# An antibody Fv against a Paenibacillus DUF3221 protein

A lone tryptophan marks this binding site, the only aromatic residue on a surface built largely from strands. The target is a DUF3221 domain-containing protein from Paenibacillus, and the binder is an antibody Fv. Every structure and binding effect here, however plausible, is a computed prediction and has not been measured.

Target sequence: MKQSGTGERVLKKIIAAWLFMCMLTACTGPTSGGGDITILDKQLIGSTYWIVAEKTHSKEEGPVKIKVDNENTWNLLEVGRTYLSTYSYKSLDKGAKLLSVRHINEGQSATK

Starting binder: VH: EVQLVESGGVLVKPGGSLKLSCAASGFTFSEYNMSWVRQTPEKRLEWVATIYKVRNRKYYTDDVKGRFTVSRDNARNNLFLQMSHLRSEDTGIYYCSRFSSSNALDFWGRGTTLTVSS VL: DIQMTQSPTSLSVSVGETVTITCRISENVEDSLAWYQQKEGKSPQLLVYAADNLEDGVPSRFSGSGSGTQYSLKINSLQSEDFGNYYCQHGDIGRFTFGGGTKVEIK

This is the structural model for those sequences.
Amino acid sequence: MKQSGTGERVLKKIIAAWLFMCMLTACTGPTSGGGDITILDKQLIGSTYWIVAEKTHSKEEGPVKIKVDNENTWNLLEVGRTYLSTYSYKSLDKGAKLLSVRHINEGQSATK
Amino acid sequence: EVQLVESGGVLVKPGGSLKLSCAASGFTFSEYNMSWVRQTPEKRLEWVATIYKVRNRKYYTDDVKGRFTVSRDNARNNLFLQMSHLRSEDTGIYYCSRFSSSNALDFWGRGTTLTVSS
Amino acid sequence: DIQMTQSPTSLSVSVGETVTITCRISENVEDSLAWYQQKEGKSPQLLVYAADNLEDGVPSRFSGSGSGTQYSLKINSLQSEDFGNYYCQHGDIGRFTFGGGTKVEIK
Repeated sequence: MKQSGTGERVLKKIIAAWLFMCMLTACTGPTSGGGDITILDKQLIGSTYWIVAEKTHSKEEGPVKIKVDNENTWNLLEVGRTYLSTYSYKSLDKGAKLLSVRHINEGQSATK
Repeated sequence: EVQLVESGGVLVKPGGSLKLSCAASGFTFSEYNMSWVRQTPEKRLEWVATIYKVRNRKYYTDDVKGRFTVSRDNARNNLFLQMSHLRSEDTGIYYCSRFSSSNALDFWGRGTTLTVSS
Repeated sequence: DIQMTQSPTSLSVSVGETVTITCRISENVEDSLAWYQQKEGKSPQLLVYAADNLEDGVPSRFSGSGSGTQYSLKINSLQSEDFGNYYCQHGDIGRFTFGGGTKVEIK
């Protein structure tokens, strides 16, 4: 039978190293969000590409603004269309960053 | 060429109701987000309401929530602001405005004046 | 809540002078900042968008600058038609905040 103490010590060292790195960087680790989003608007502010998106299943939470780092991705996103996406944020009211986006079947994404 | 013409502003007593209209021309109205902005007698500009081109998603400044409703008729190129429970602090010039892609308001109407007074 | 402080509140200047108007915002608005001119009896008109982009048809004597929490509008060699009120504006997800305004008037 393996001793659980050895694995626990390694895990504790990994956790301690991670906590130390967070303290050195004033860790503000991102939160992930995602799901079906509908593009309400596309914005170019300076050199920054943004979308304003509404969560299809959580409309009462209000829309979010999402930064799109890849210009070609931003150019291909269509206003009024719904996508499966993931995004990260530190504080959602300050905006999020797009991590992934893909098409969904049209008839399966719309309940209205 | 772009034109925004507001109408419907009048003198109204406190607690009253009124609907403002904005007729749009010279552009494809249905492709633009639209806003109402008011100017107080002290010359301050205050955003009132926004309606998105997608799904008519609507936003309001906090002090008009529950009292004002923005709407649009894309077939007739009209923007509306239905107002109720009017207060003296609602007095001002109401402007219809059009969004640019940069989060600015690139065209403004001439405004219509609402006075809320006993 | 975003607080926008515009300074100065008023300026008394002569034609030919250079004017600088400042807008300070309580948080980083990432260049989502516009400037408007309103002449007496007229509606506001867009001058500058996205901090430093001049709207088409606006004379080149106008320029915008700044980043983060502080932005400026500069009028080089002010002309008689430039007197009026100036407003900064920040927009976010279809919501807008305006500065308190700056009145530029003839000395």

Numbering runs sequentially along each chain and follows no antibody scheme. Binder residues are labelled heavy or light; the others are the target's. Each design is compared with the baseline, the best design so far.

## The V79 and K65 patches

Design 1 changes K to R at heavy position 53 and E to K at light position 55. Heavy K53 only grazes L40, D41 and V79, and light E55 has no lasting contact. How does this design stack up against the starting binder?

Prediction: Ahead of it, so both mutations enter the baseline. Heavy R53 rests against V79, while light K55 still holds nothing. The arginine's packing may explain the gain, though neither mutation is tested alone.

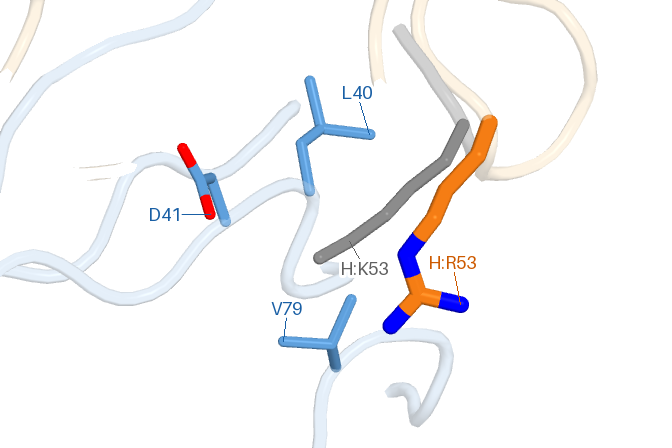
K to R at heavy position 53 near L40, D41 and V79, with the old side chain gray, the new one orange and target residues blue. Each close-up shows one of several predicted models, with close polar atoms joined by dashes; the text goes by what most predictions agree on, which may be fewer bonds.

Design 2 changes R to M at heavy position 53, E to I at light position 30 and I to W at light position 93. The old residues lie against V79, W50 and the V52/P63/V64/K65 patch, respectively. If made, would it lose grip on the target?

Prediction: Yes, its grip would loosen greatly. Heavy M53 keeps V79, and light I30 adds K65 to W50. Light W93 leaves P63 and V64 and extends toward Q43, I45 and W50, suggesting that its ring fits the original spot poorly.

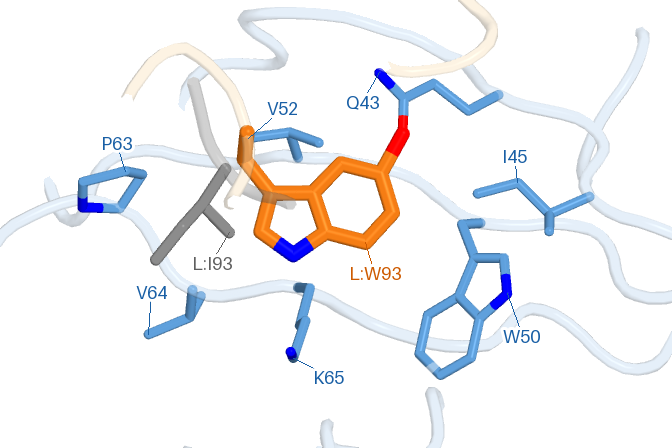
I to W at light position 93, with W50, V52, P63, V64 and K65.

Design 3 changes F to I at heavy position 99 and I to R at light position 93. Heavy F99 brushes D41 and Q43; light I93 covers V52 and P63 through K65. Does it retain less predicted affinity than the baseline?

Prediction: No, it holds more, and both mutations carry forward. Heavy I99 makes no lasting contact. Light R93 keeps the packing, hydrogen-bonds to the backbone of P63 and D93, and forms a salt bridge with the target's D93. A long stem with a polar tip probably suits this mixed surface.

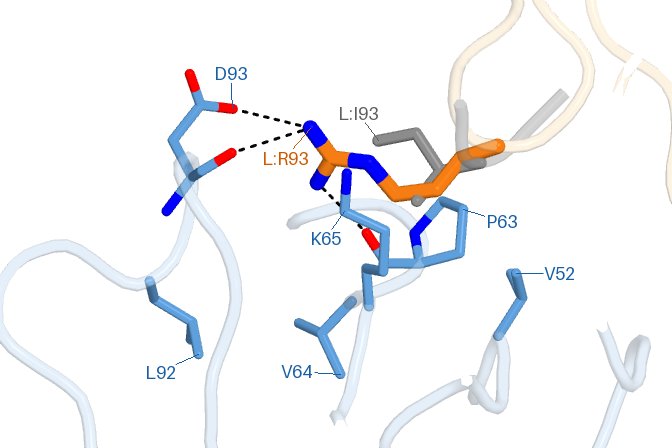
I to R at light position 93, with V52, P63, K65 and D93.

Design 4 changes Y to F at heavy position 59 and R to H at light position 93. Heavy Y59 leans on P63, and light R93 spans its patch and bonds to P63 and D93. Hypothetically, would binding get worse or better?

Prediction: Worse. Heavy F59 still meets P63, but light H93 keeps only V52. Histidine is probably too short to replace arginine's bonds.

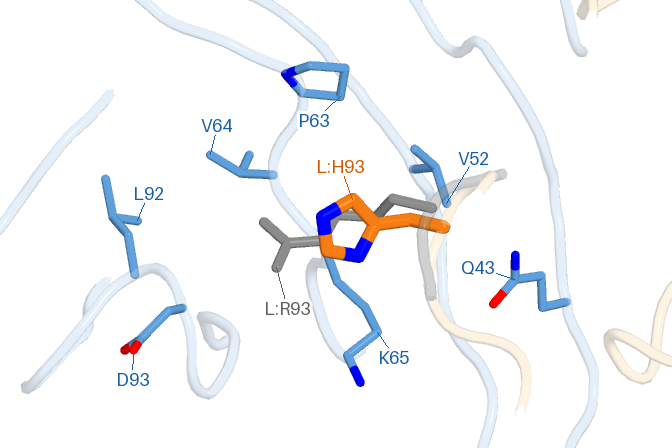
R to H at light position 93, with V52, P63, K65 and D93.

Design 5 changes Y to V at heavy position 52, E to T at light position 27 and D to E at light position 92. Heavy Y52 sits on L40; light E27 and light D92 form salt bridges with K94 and K65, respectively. How does it compare with the baseline?

Prediction: Far behind it. Light E92 preserves its bridge, but heavy V52 and light T27 hardly reach their partners, and the backbone bond from heavy S101 to L44 disappears. Lost packing and lost charge pairing may both contribute.

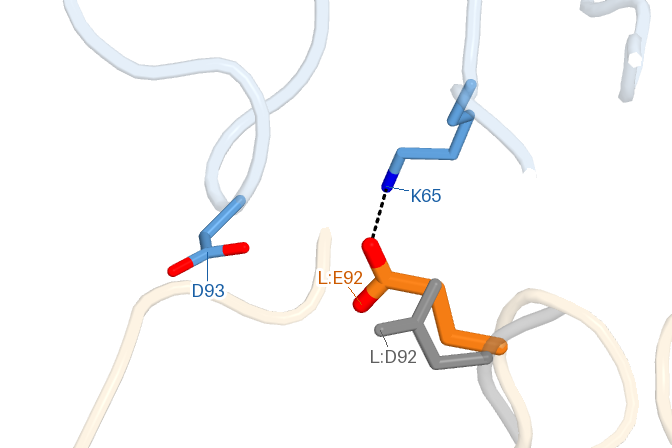
D to E at light position 92, with K65 and D93.

## The L40 to I45 strand and its neighbours

Design 6 changes S to N at heavy position 101, S to D at light position 32 and F to Y at light position 96. Heavy S101 bonds backbone to backbone with L44, light S32 touches I45, and light F96 has no stable partner. Would its grip weaken?

Prediction: No, its grip would tighten, and all three mutations join the baseline. Heavy N101 keeps the backbone bond, and light Y96 remains unengaged. Light D32 keeps I45 and bridges to K65 as light D92 lets go. That new pairing may help, as may fresh contacts from heavy R55 and heavy R57 to L40.

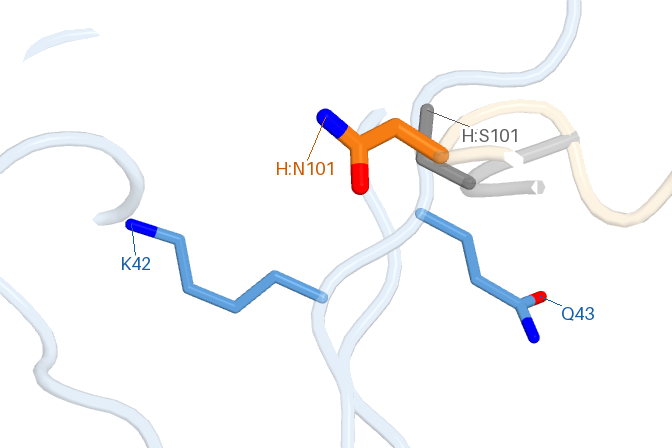
S to N at heavy position 101, with K42 and Q43.

Design 7 changes R to W at heavy position 53, V to S at heavy position 54 and S to R at heavy position 102. Heavy R53 meets V79, heavy V54 nestles against L40, V79 and G80, and heavy S102 bonds to the L44 backbone. Does it retain less predicted affinity?

Prediction: Yes, far less. No reliable binding arrangement emerges, so contacts cannot explain the result. Removing a nonpolar side chain while adding two bulky ones could spoil the fit.

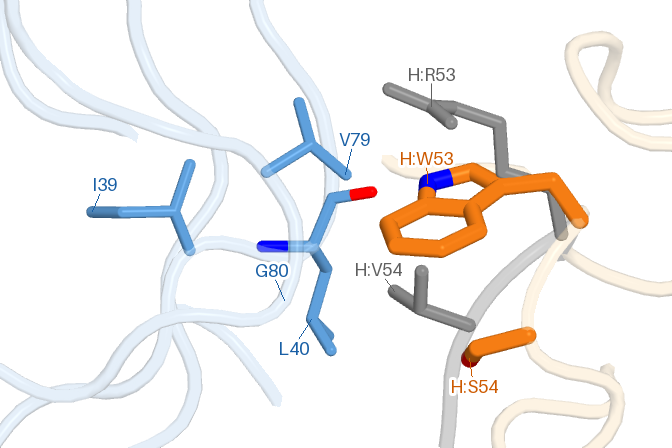
V to S at heavy position 54 and R to W at heavy position 53, overlaid on the baseline's pose near L40, V79 and G80.

Design 8 changes R to S at heavy position 53 and R to I at light position 93. The heavy arginine rests on V79; the light one covers its patch and bonds to the P63 and D93 backbone. Would these mutations hurt binding or help it?

Prediction: They would hurt. Heavy S53 falls out of contact, and light I93 packs without hydrogen bonding. Both positions lose something gained earlier, so either could be responsible.

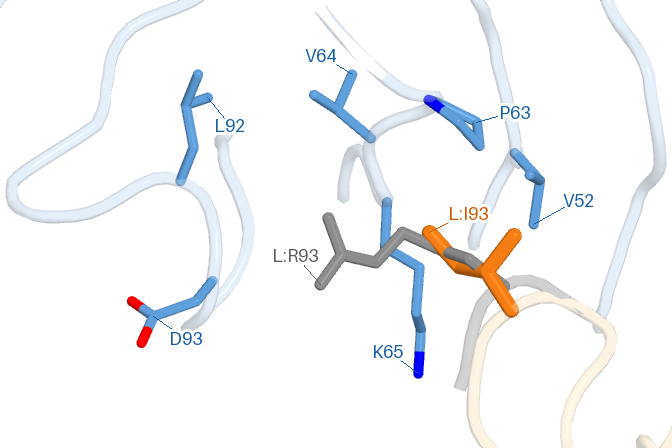
R to I at light position 93, with V52, P63, K65 and D93.

Design 9 changes D to W at light position 32 and R to Y at light position 93. Light D32 touches I45 and pairs with K65, while light R93 lies over V52 and P63 through K65. Where does it stand against the baseline?

Prediction: Far behind it. Light W32 spreads over Q43, I45 and W50 without a salt bridge, and light Y93 keeps only V52 and K65. Added ring surface apparently cannot replace the polar bonds.

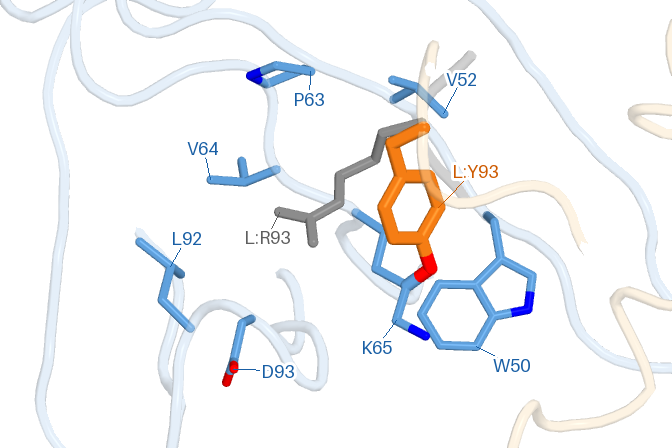
R to Y at light position 93, with W50, V52, P63, K65 and D93.

Design 10 changes Y to M at heavy position 52 and N to D at heavy position 101. The old residues pack against L40 and bond to the L44 backbone, respectively. If made, would it lose grip?

Prediction: No, its grip stays about the same, and the baseline stands. Heavy M52 covers L40 and D41, and heavy D101 keeps the backbone bond. A long nonpolar side chain seems able to replace the ring.

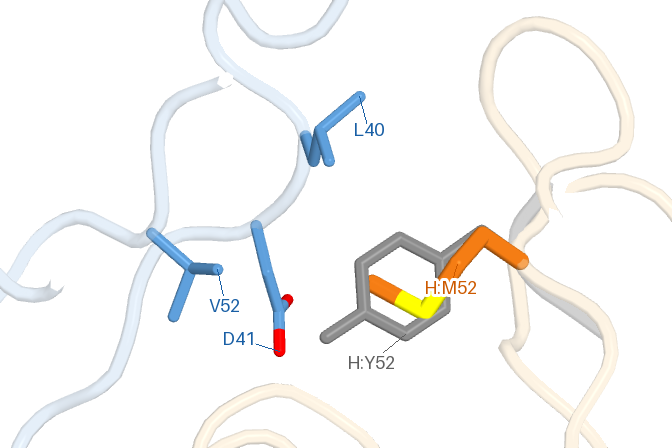
Y to M at heavy position 52, with the target's L40, D41 and V52.

Design 11 changes Y to R at heavy position 52 and N to L at heavy position 103. Heavy Y52 covers L40, and heavy N103 both touches and hydrogen-bonds to Q43. Is less affinity expected?

Prediction: Yes, much less. The complex cannot be modelled reliably, leaving the cause open. Arginine brings charge to a nonpolar contact, and leucine's side chain cannot hydrogen-bond to Q43.

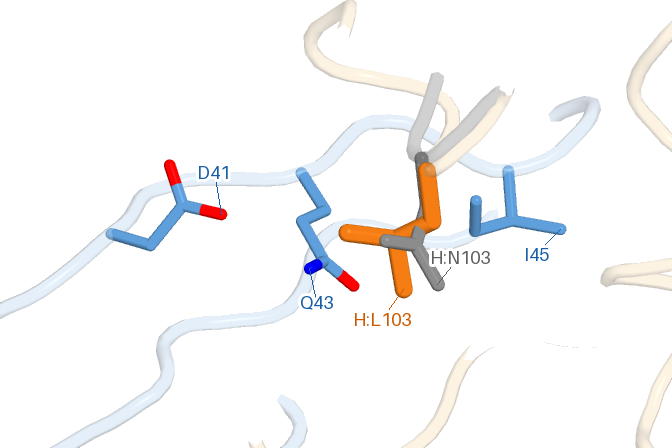
N to L at heavy position 103, overlaid on the baseline's pose near D41, Q43 and I45.

Design 12 changes N to S at heavy position 101 and D to G at light position 31. Heavy N101 holds L44 through its backbone, and light D31 skims I45. Hypothetically, is binding worse or better?

Prediction: Neither, so the baseline stays. Both contacts persist, as expected when one uses the backbone and the other is marginal. This suggests that heavy N101 contributes little to design 6's gain.

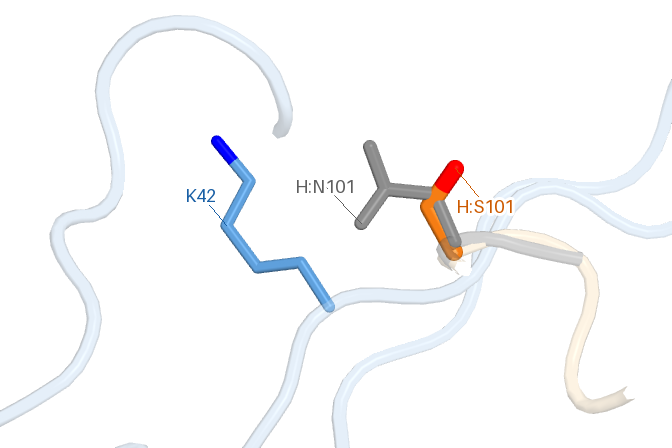
N to S at heavy position 101, beside K42.

Design 13 changes N to D at heavy position 101 and R to W at light position 93. Heavy N101 bonds to L44, and light R93 packs on its patch and bonds to P63 and D93. How does it stack up?

Prediction: Far behind the baseline. Heavy D101 keeps its bond, while light W93 abandons P63, V64 and D93 for Q43 and W50. Since design 10 tolerates the aspartate, tryptophan is the likely cause.

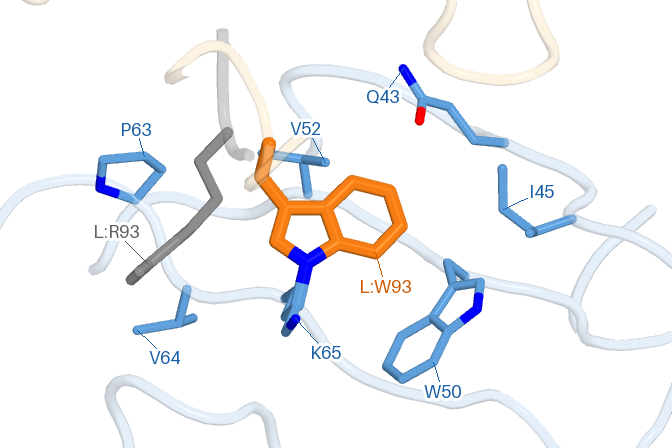
R to W at light position 93, with Q43, W50, V52, P63 and K65.

## The T38 rim and the light-chain flank

Design 14 changes R to M at heavy position 55 and S to D at heavy position 102. Heavy R55 lies along T38 and L40 and bonds to the G80 backbone; heavy S102 bonds to the L44 backbone. Would its grip loosen?

Prediction: No, it stays about the same, leaving the baseline in place. Heavy M55 keeps only L40, and heavy D102 just brushes L44 and I45. Both hydrogen bonds appear dispensable.

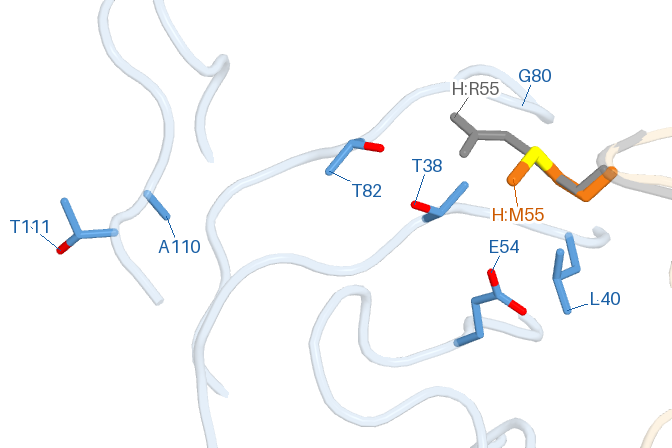
R to M at heavy position 55, with T38, L40 and G80.

Design 15 changes N to D at heavy position 33 and R to Q at heavy position 55. Heavy N33 hydrogen-bonds to D41, and heavy R55 contacts T38, L40 and G80. Does it retain less predicted affinity?

Prediction: Yes, it retains less. Heavy Q55 merely grazes T38 and E54, and heavy D33 puts a negative charge beside D41. Repulsion is the likelier problem, even though heavy R53 gains a salt bridge to D41.

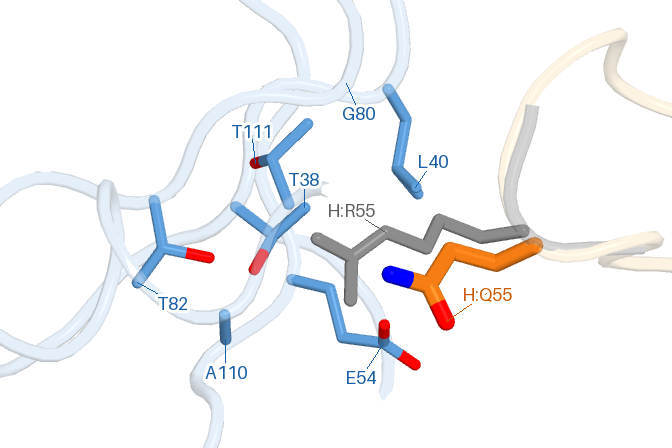
R to Q at heavy position 55, with T38, L40, E54 and G80.

Design 16 changes A to I at light position 50 and R to Y at light position 93. Light A50 touches I45, and light R93 reaches from V52 to the D93 backbone. Would binding suffer or improve?

Prediction: It would suffer greatly. Light I50 keeps I45, and light Y93 leaves V52 but bonds to the backbone of L92, D93 and G95. Meanwhile heavy R53 and heavy V54 lose V79. The added bulk may shift the Fv, and the new bonds evidently do not compensate.

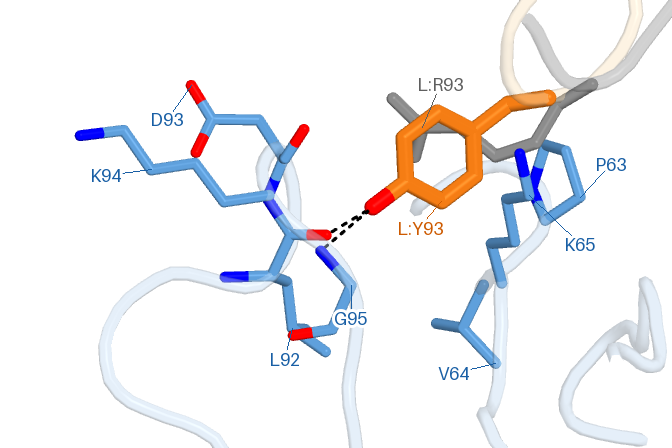
R to Y at light position 93, with P63, K65, L92, D93 and G95.

Design 17 changes R to S at heavy position 55, Y to F at heavy position 59 and E to N at light position 27. The old residues contact the T38/L40/G80 rim, P63 and K94, respectively. How does it compare with the baseline?

Prediction: Roughly level, so nothing carries forward. Heavy F59 keeps P63, while heavy S55 and light N27 scarcely touch the target. The K94 bridge seems optional, and the tolerated phenylalanine points to histidine as design 4's problem.

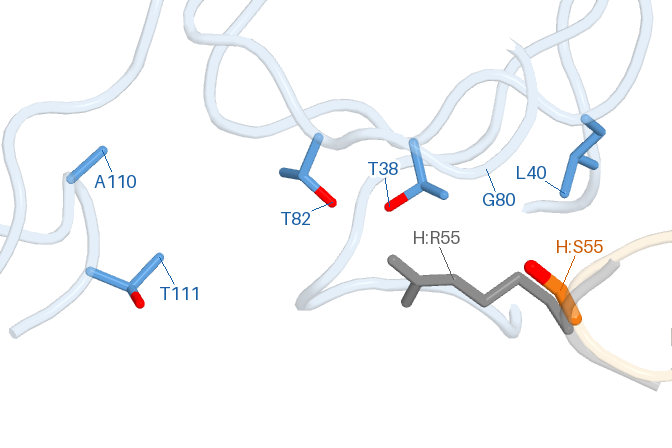
R to S at heavy position 55, with T38, L40 and G80.

Design 18 changes R to E at heavy position 55 and D to T at light position 31. Heavy R55 meets T38, L40 and G80, and light D31 grazes I45. If made, would it lose grip?

Prediction: No, its grip is about unchanged, and the baseline holds. Heavy E55 has no lasting contact, and light T31 still grazes I45. Tolerance of a charge reversal suggests that heavy position 55 contributes little.

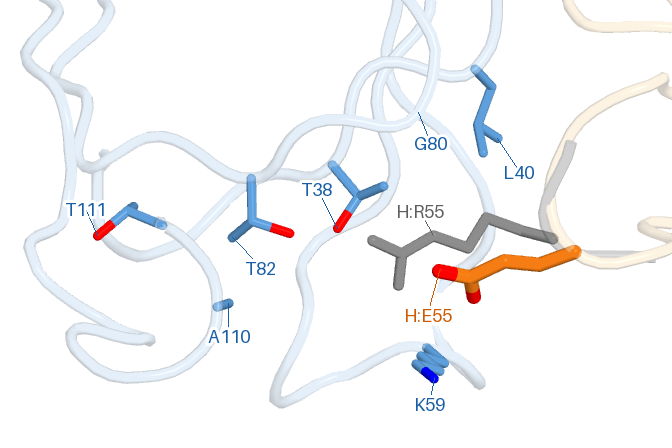
R to E at heavy position 55, with T38, L40 and G80.

## What the target wants

Design 6 is the best overall, with a confidently modelled interface and far better predicted binding than the start. It carries heavy R53, I99 and N101, and light D32, K55, R93 and Y96.

Final binder: VH: EVQLVESGGVLVKPGGSLKLSCAASGFTFSEYNMSWVRQTPEKRLEWVATIYRVRNRKYYTDDVKGRFTVSRDNARNNLFLQMSHLRSEDTGIYYCSRISNSNALDFWGRGTTLTVSS VL: DIQMTQSPTSLSVSVGETVTITCRISENVEDDLAWYQQKEGKSPQLLVYAADNLKDGVPSRFSGSGSGTQYSLKINSLQSEDFGNYYCQHGDRGRYTFGGGTKVEIK

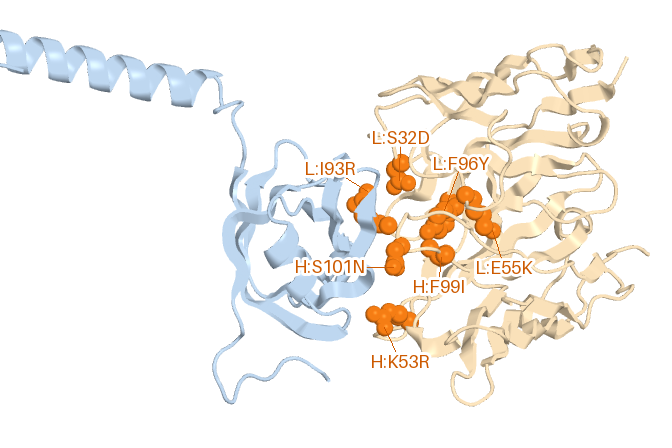
The whole final complex, with the target pale blue, the binder pale orange and side chains that differ from the start as orange spheres.

Mutations always come in groups here, so each preference is an inference. The predictions most clearly favor arginine at light position 93, packing across V52 and P63 through K65 while bonding to the target backbone. They also favor aspartate at light position 32 beside K65.

Around L40 and V79, they favor tyrosine or methionine at heavy position 52, arginine at heavy 53 and the nonpolar valine at heavy 54. Neutral asparagines at heavy 33 and heavy 103 appear to suit D41 and Q43. Heavy 101 binds through its backbone and accepts several small polar residues, while heavy 55, light 27 and light 31 tolerate substitution.

The predictions disfavor aromatic rings at light position 93, an acid facing D41, and combinations that strip nonpolar packing from L40 and V79.